Student: The target is a DnaA C-terminal domain-containing protein from Chloracidobacterium sp.: MLLLPFDADLLLNVIEQVFEMERENFFGSGKNKRIITAKEVFILIGKESGATITEMSRIVGLDQSNAGRRFDAARQKCKTDPEFESTWKKVQEQYKQRIALSHV

The starting binder is a nanobody, numbered sequentially along its chain: QVQLQESGGGLVQPGGSLRLSCAASGFSVSGTSLSWVRQAPGEGREWVSSIRGSDGFPFYAKSVKGRFTIARDNVKNTLYLLMDSLKSDDTAVYYCAKVIHRGGGLTISWGQGTQVTVSS

Predicted starting complex, target first:
């Protein structure tokens, strides 16, 4: 869906609910699996929605090369990790619903 | 054809409770993502809550989390919004909505809305 602009705050709100976390903890320096997965899902959906790696890196608090590596890793996880794919789809479906409703 | 009809609104005092209903026809609420949206006088529409069709996972706006509960009854083909601890800020017309994805675009099906008024 290329007609609707990327809305990072909306996506973060969806991620907070799916991952049961506050966004402040999401963007900290923590390295646990839940935080890493949340960042990967954010980057995947942001890129899918037309955001640049530069825009996303600023939002998630990663430098550009780290954000790019997270994107590549997340794409690979979609092919190899069914739990990751299921989580990503749950976030994506709700984000698409919410972004559609915000432009009415 | 897709139709949505909201009901159950009314006048309540602060701290009160209401249950809104959204009767659906032309599709099954089971397996369908649905949302509640509200609009206060002179304001834009505000998303309130959604339920994911595939697994029933609920989502809530920060302003209502902990006070509102979204639920569905697949037998009655009806979506509910259970509202507790109502505040004056909750005064609005409440709509249920279905986002329909078609090939080249999307449309949103809305009900006609039900008025909730929270007044001391």
């Amino acid at each position: 869906m290329l007609l609707l602009p990327f809305d990072a705050d909306l996506l973060l709100n969806v991620i907070e609910q799916v991952f049961e976390m506050e966004r402040e903890n999401f963007f900290g320096s923590g390295k646990n699996k839940r935080i890493i997965t949340a960042k990967e899902v954010f980057i995947l959906i942001g890129k899918e929605s037309g955001a640049t790696i530069t825009e996303m890196s600023r939002i998630v608090g990663l430098d550009q090369s780290n954000a790019g590596r997270r994107f590549d890793a997340a794409r690979q996880k979609c092919k190899t990790d069914p739990e990751f794919e299921s989580t990503w789809k749950k976030v994506q479906e709700q984000y698409k619903q919410r972004i559609a409703l915000s432009h009415v | 054809q897709v139709q949505l009809q909201e009901s159950g609104g009314g006048l309540v005092q602060p701290g009160g409770s209401l249950r809104l209903s959204c009767a659906a026809s032309g599709f099954s609420v089971s397996g369908t993502s649905l949302s509640w949206v509200r609009q206060a006088p002179g304001e834009g529409r505000e998303w309130v809550s959604s339920i994911r069709g595939s697994d029933g996972f609920p989502f809530y706006a920060k302003s209502v989390k902990g006070r509102f509960t979204i639920a569905r009854d697949n037998v009655k083909n009806t979506l509910y919004l259970l509202m507790d601890s109502l505040k004056s800020d909750d005064t609005a017309v409440y709509y249920c909505a279905k986002v329909i994805h078609r090939g080249g675009g999307l449309t949103i099906s809305w009900g006609q809305g039900t008025q909730v008024t929270v007044s001391s």

Where do they meet?

Tutor: Mostly on the target's helices, around Q17 and V18 and from K90 to L101. The binder's CDR2 lays F57 and F59 against target V18, while CDR3 and framework residues surround target L101. All structures and outcomes here are computed, so the verdicts reflect predicted interface scores rather than measured affinities. Each trial is compared with the parent sequence, the best design so far.

Student: What happens in the trial of F57R, V99I and G105S?

Tutor: These mutations are predicted to impair binding severely. In the parent sequence, F57 rests on target V18 and K90, V99 meets target Q97, A100 and L101, and G105 has no consistent partner. Arginine might repel K90, but the variant has no reliable placement, and no single mutation can be blamed.

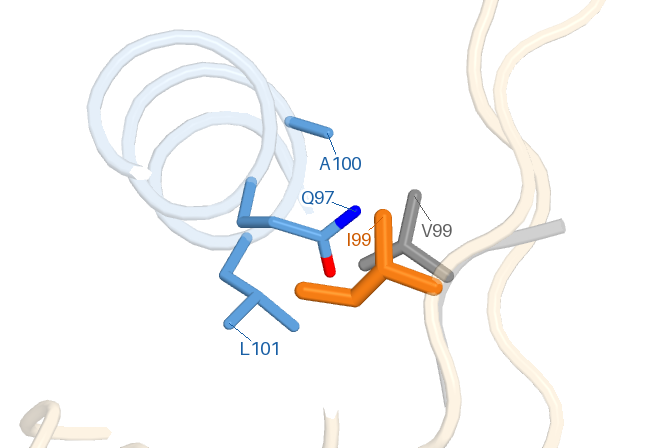
V99I overlaid on the parent's pose near target Q97, A100 and L101, with the old side chain gray, the new orange and target residues blue. These views use one predicted model apiece and draw its polar contacts as dashes; only those that persist from model to model count as bonds in the text.

Student: And L106W, in CDR3?

Tutor: It is far superior by the score and becomes the parent sequence. Leucine touches target M1 and A100, whereas tryptophan touches L4 and A100. Its broad ring may cover this nonpolar patch better.

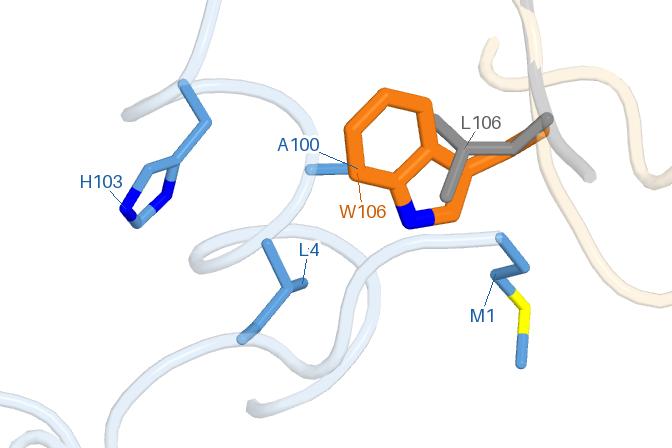
L106W beside target M1, L4, A100 and H103.

Student: What about S35L, F59N and V99F?

Tutor: They are expected to hurt badly, and the complex cannot be modelled with confidence. S35 only grazes target Q97 and L101, which V99 also contacts, so enlarging both may crowd that spot. F59N also removes a ring from target Q17, V18 and Q94.

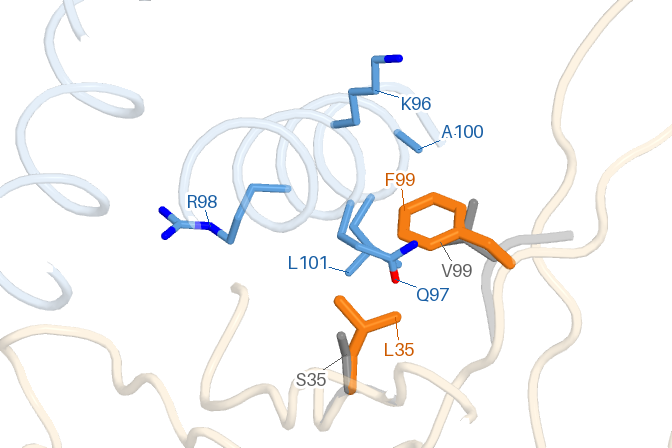
V99F and S35L overlaid on the parent's pose near target Q97, A100 and L101.

Student: How does P58H fare?

Tutor: It is predicted to be very damaging. Both residues merely brush target Q17, so contacts don't explain it. Proline's rigidity may position its CDR2 neighbors, F57 and F59.

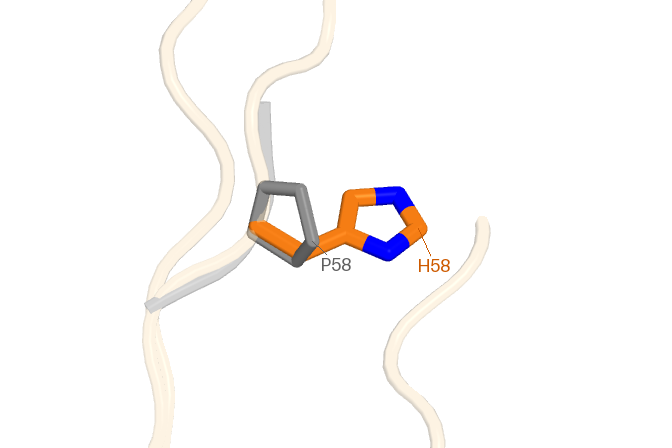
P58H, with no target residue near enough to draw.

Student: And S33Y, in CDR1?

Tutor: That is predicted to improve binding and is carried forward. Serine hardly reaches target Q97, while tyrosine lies against E93, Q94 and Q97 and hydrogen-bonds to Q94's side chain and backbone. This apparently outweighs losing binder S50's bond to Q94.

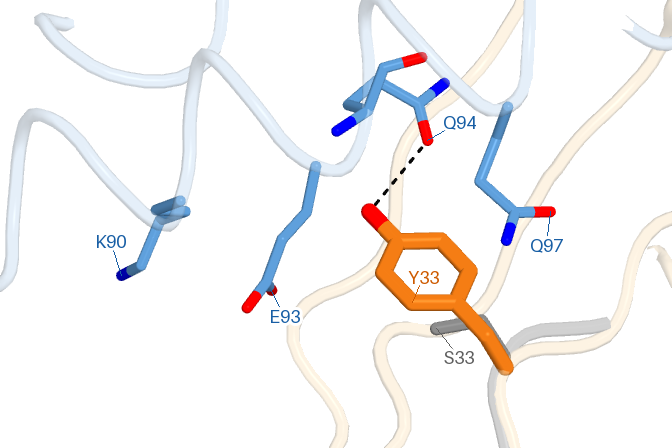
S33Y beside target K90, E93, Q94 and Q97.

Student: What do R52K, F57W and F59S do?

Tutor: The variant is far inferior by the score. Lysine keeps the salt bridge to target E93, and tryptophan contacts V18 and K90, but serine gives up most of F59's packing. Binder D55 also loses a salt bridge to target K90, and binder Y33 its bond to Q94's backbone. Any of these losses could contribute.

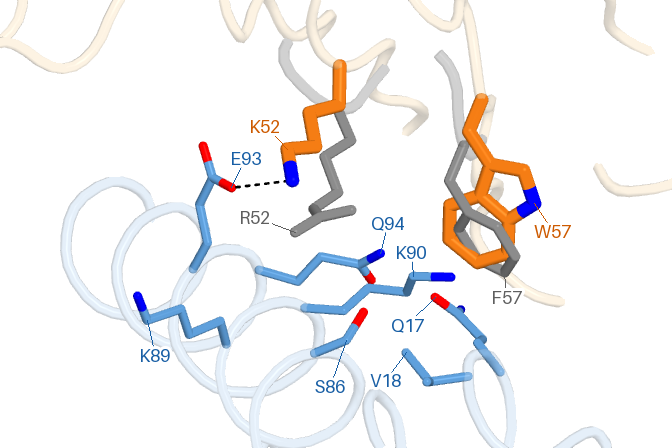
F57W and R52K near target V18, K90 and E93.

Student: What about D55A?

Tutor: It is expected to hurt greatly. Alanine cannot form aspartate's salt bridge with target K90, and binder Y33 again loses its bond to target Q94's backbone. The charge pair probably anchors CDR2.

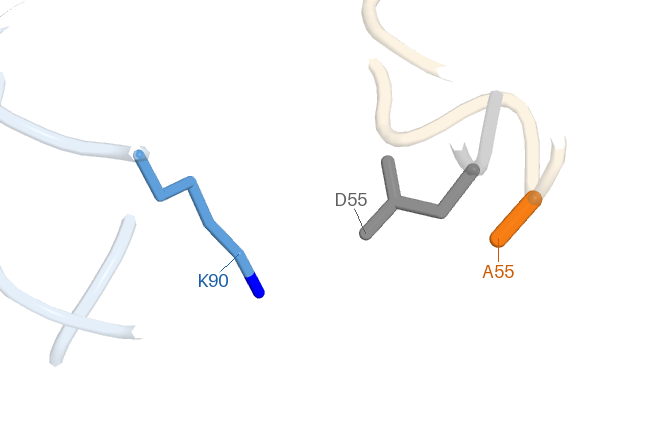
D55A beside target K90.

Student: And Y33Q, S35T and R52S together?

Tutor: They are predicted to be tolerated without gain, so the parent sequence stays. Serine drops the salt bridge to target E93 but removes a positive charge near K90. Glutamine bonds to target E93's backbone instead of Q94, threonine bonds to Q97, and binder S50 bonds to both Q94 and Q97. Gains and losses seem to cancel.

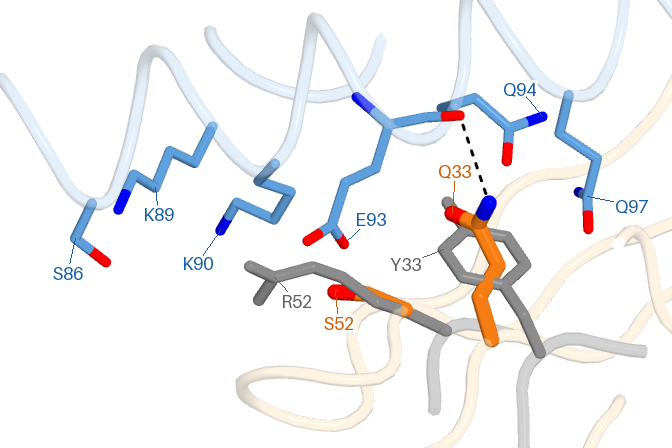
Y33Q and R52S near target K90, E93, Q94 and Q97.

Student: How about S28T, Y33S and R52A?

Tutor: This set is predicted to be advantageous and becomes the parent sequence. Alanine touches target K90 without arginine's like charge, though the E93 salt bridge goes. Binder S33 trades tyrosine's broad contact for a hydrogen bond to target E93 and packing on Q97. Binder S50 regains target Q94, while F57 gains target Q17 and F59 gains V14. Position 28 makes no lasting contact either way. Reduced repulsion may let CDR2 settle closer, but no mutation is isolated, and the previous trial removes that charge without benefit.

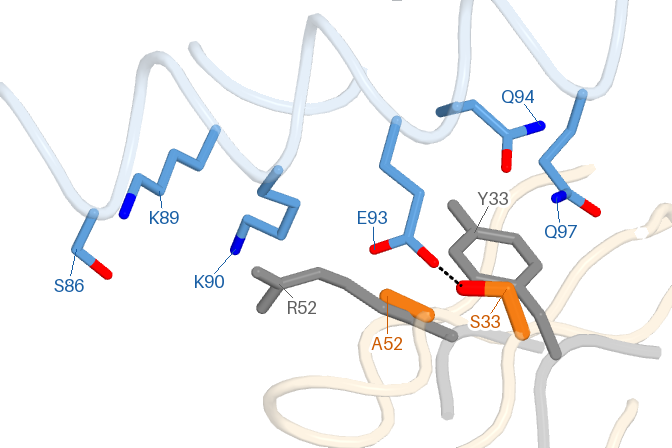
Y33S and R52A near target K90, E93, Q94 and Q97.

Student: What comes of F57V, P58S and G105W?

Tutor: They are predicted to impair binding sharply. Valine loses all of F57's contacts with target Q17, V18 and K90, and neighboring CDR2 contacts go too. Positions 58 and 105 still only skim target Q17 and M1, respectively. The missing ring or proline could be responsible.

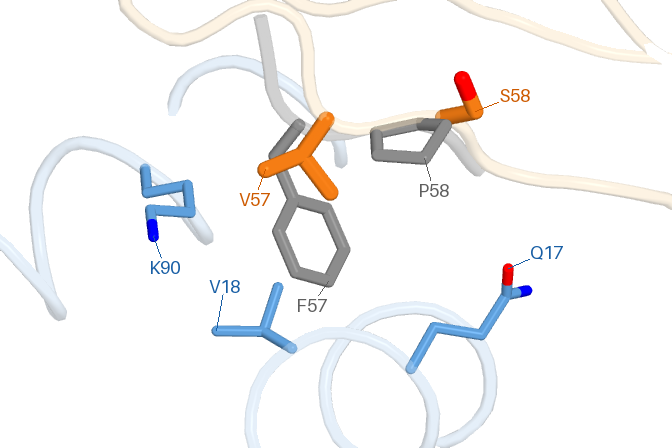
F57V and P58S near target Q17, V18 and K90.

Student: And W106T?

Tutor: It is about level by the score and isn't kept. Tryptophan here covers target M1, L4 and A100, while threonine scarcely reaches A100. The contacts don't explain why that costs so little.

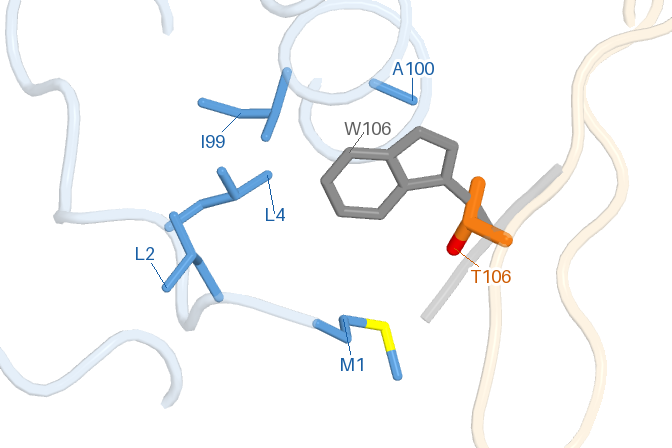
W106T beside target M1, L4 and A100.

Student: What about W106L?

Tutor: The reversal is predicted to be tolerated, and W106 stays. Of those three target residues, leucine retains only A100, while binder I108 gains target V104. Tryptophan's earlier advantage may depend on the surrounding sequence.

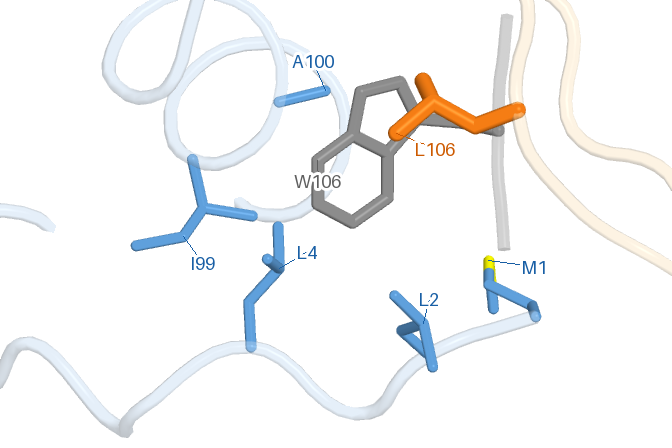
W106L beside target M1, L4 and A100.

Student: How does V99N, in CDR3, do?

Tutor: It is expected to hurt. Asparagine hydrogen-bonds to target Q97's backbone but loses valine's contact with A100 and L101. New polar bonds apparently don't repay the lost hydrophobic packing.

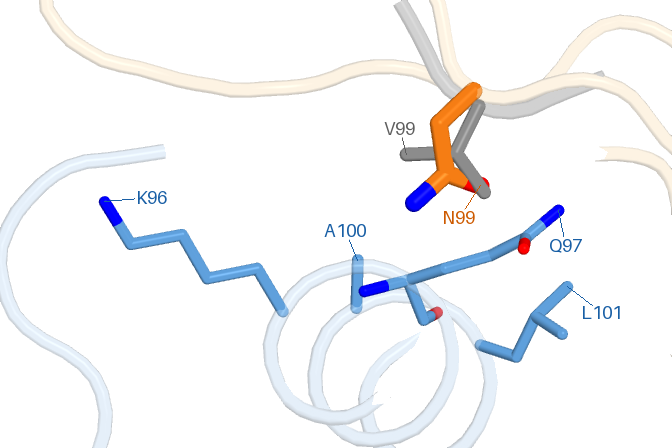
V99N beside target K96, Q97, A100 and L101.

Student: And the binder mutation H101E?

Tutor: Predicted binding is essentially unchanged, so histidine stays. Its packing against target K96 becomes a salt bridge, whose benefit may be offset by the cost of drawing charges out of water.

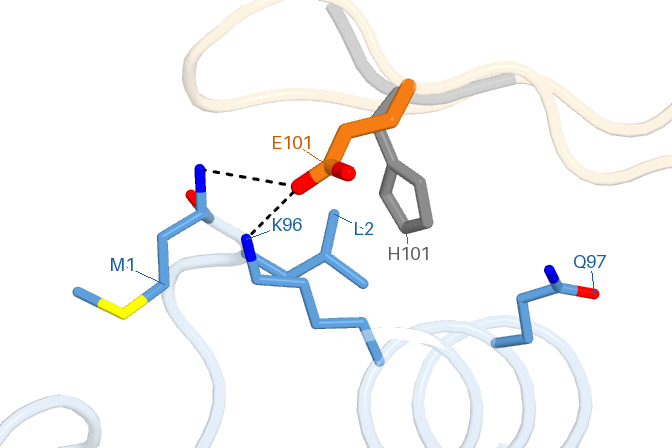
H101E near target K96 and Q97.

Student: What does S50R do?

Tutor: It is predicted to be severely damaging, leaving no trustworthy model of the complex. This CDR2 serine hydrogen-bonds to target Q94, and arginine probably cannot fit the same space.

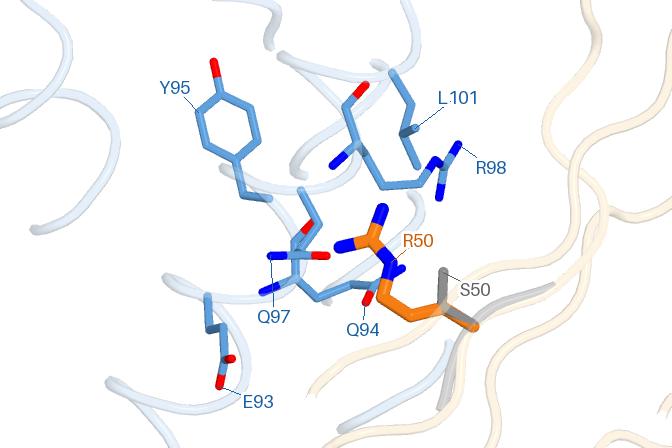
S50R overlaid on the parent's pose near target Q94, Q97 and R98.

Student: And S33H, F57Q and V99N?

Tutor: They are far inferior by the score, with no dependable pose. The mutations replace the serine bonded to target E93, the ring on V18 and the valine against L101. V99N is already unfavorable alone, and the others may add to the harm.

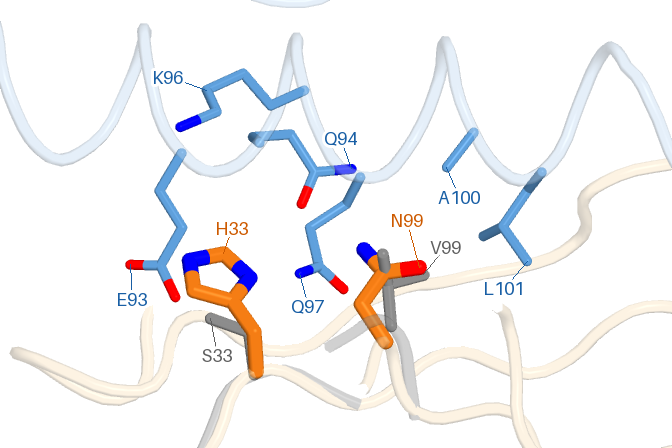
V99N and S33H overlaid on the parent's pose near target E93, Q97 and L101.

Student: What about G105W alone?

Tutor: It is predicted to be neutral and isn't adopted. Tryptophan rests on target M1, which glycine hardly touches, but that chain end may be too mobile to reward packing. This points to F57V, P58S or both in the earlier combination.

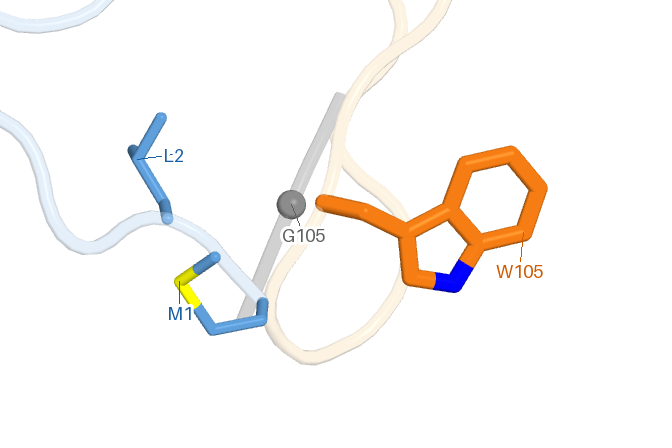
G105W beside target M1 and L2.

Student: And G104Y?

Tutor: It is expected neither to help nor to hurt, so glycine stays. Slight contact with target M1 becomes packing, plus a backbone-to-backbone hydrogen bond with target L2. Again, contact at this chain end seems worth little.

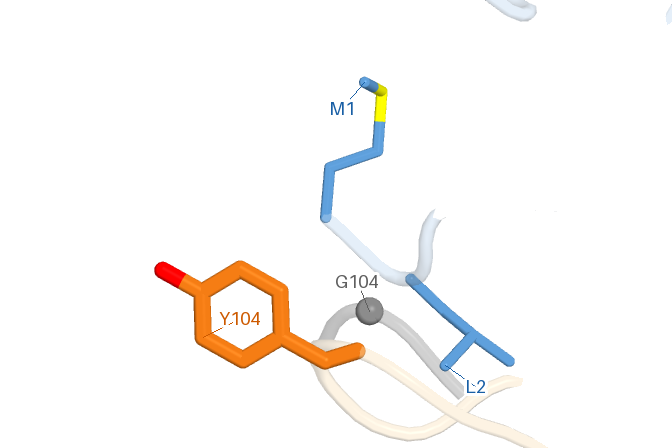
G104Y beside target M1 and L2.

Student: Which design ranks highest overall?

Tutor: The one carrying S28T, R52A and L106W, which has a confidently predicted interface and is far superior to the start by the score: QVQLQESGGGLVQPGGSLRLSCAASGFTVSGTSLSWVRQAPGEGREWVSSIAGSDGFPFYAKSVKGRFTIARDNVKNTLYLLMDSLKSDDTAVYYCAKVIHRGGGWTISWGQGTQVTVSS

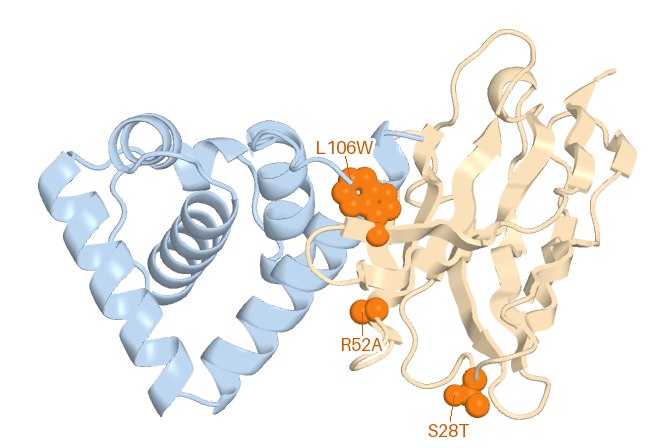
The final complex, with the target pale blue, the binder pale orange and side chains that differ from the start as orange spheres.

Student: So what does this target want from a binder?

Tutor: The predictions favor a CDR2 with aromatic F57 and F59 over target Q17 and V18, proline between them, and acidic D55 facing target K90. They favor small, polar S50 beside target Q94 and compact, hydrophobic V99 against A100 and L101. Framework V37, W47 and W110 also line the interface, though no trial tests them.

Binder positions 33 and 52 are best judged together: tyrosine beats serine at 33 alongside R52, yet the top design pairs serine with alanine. Binder positions 101 and 104 to 106 are permissive, with W106 helping in only one background. The changes to avoid are arginine at 50, asparagine at 99, losing D55's charge, and disturbing the F57, P58 and F59 stretch.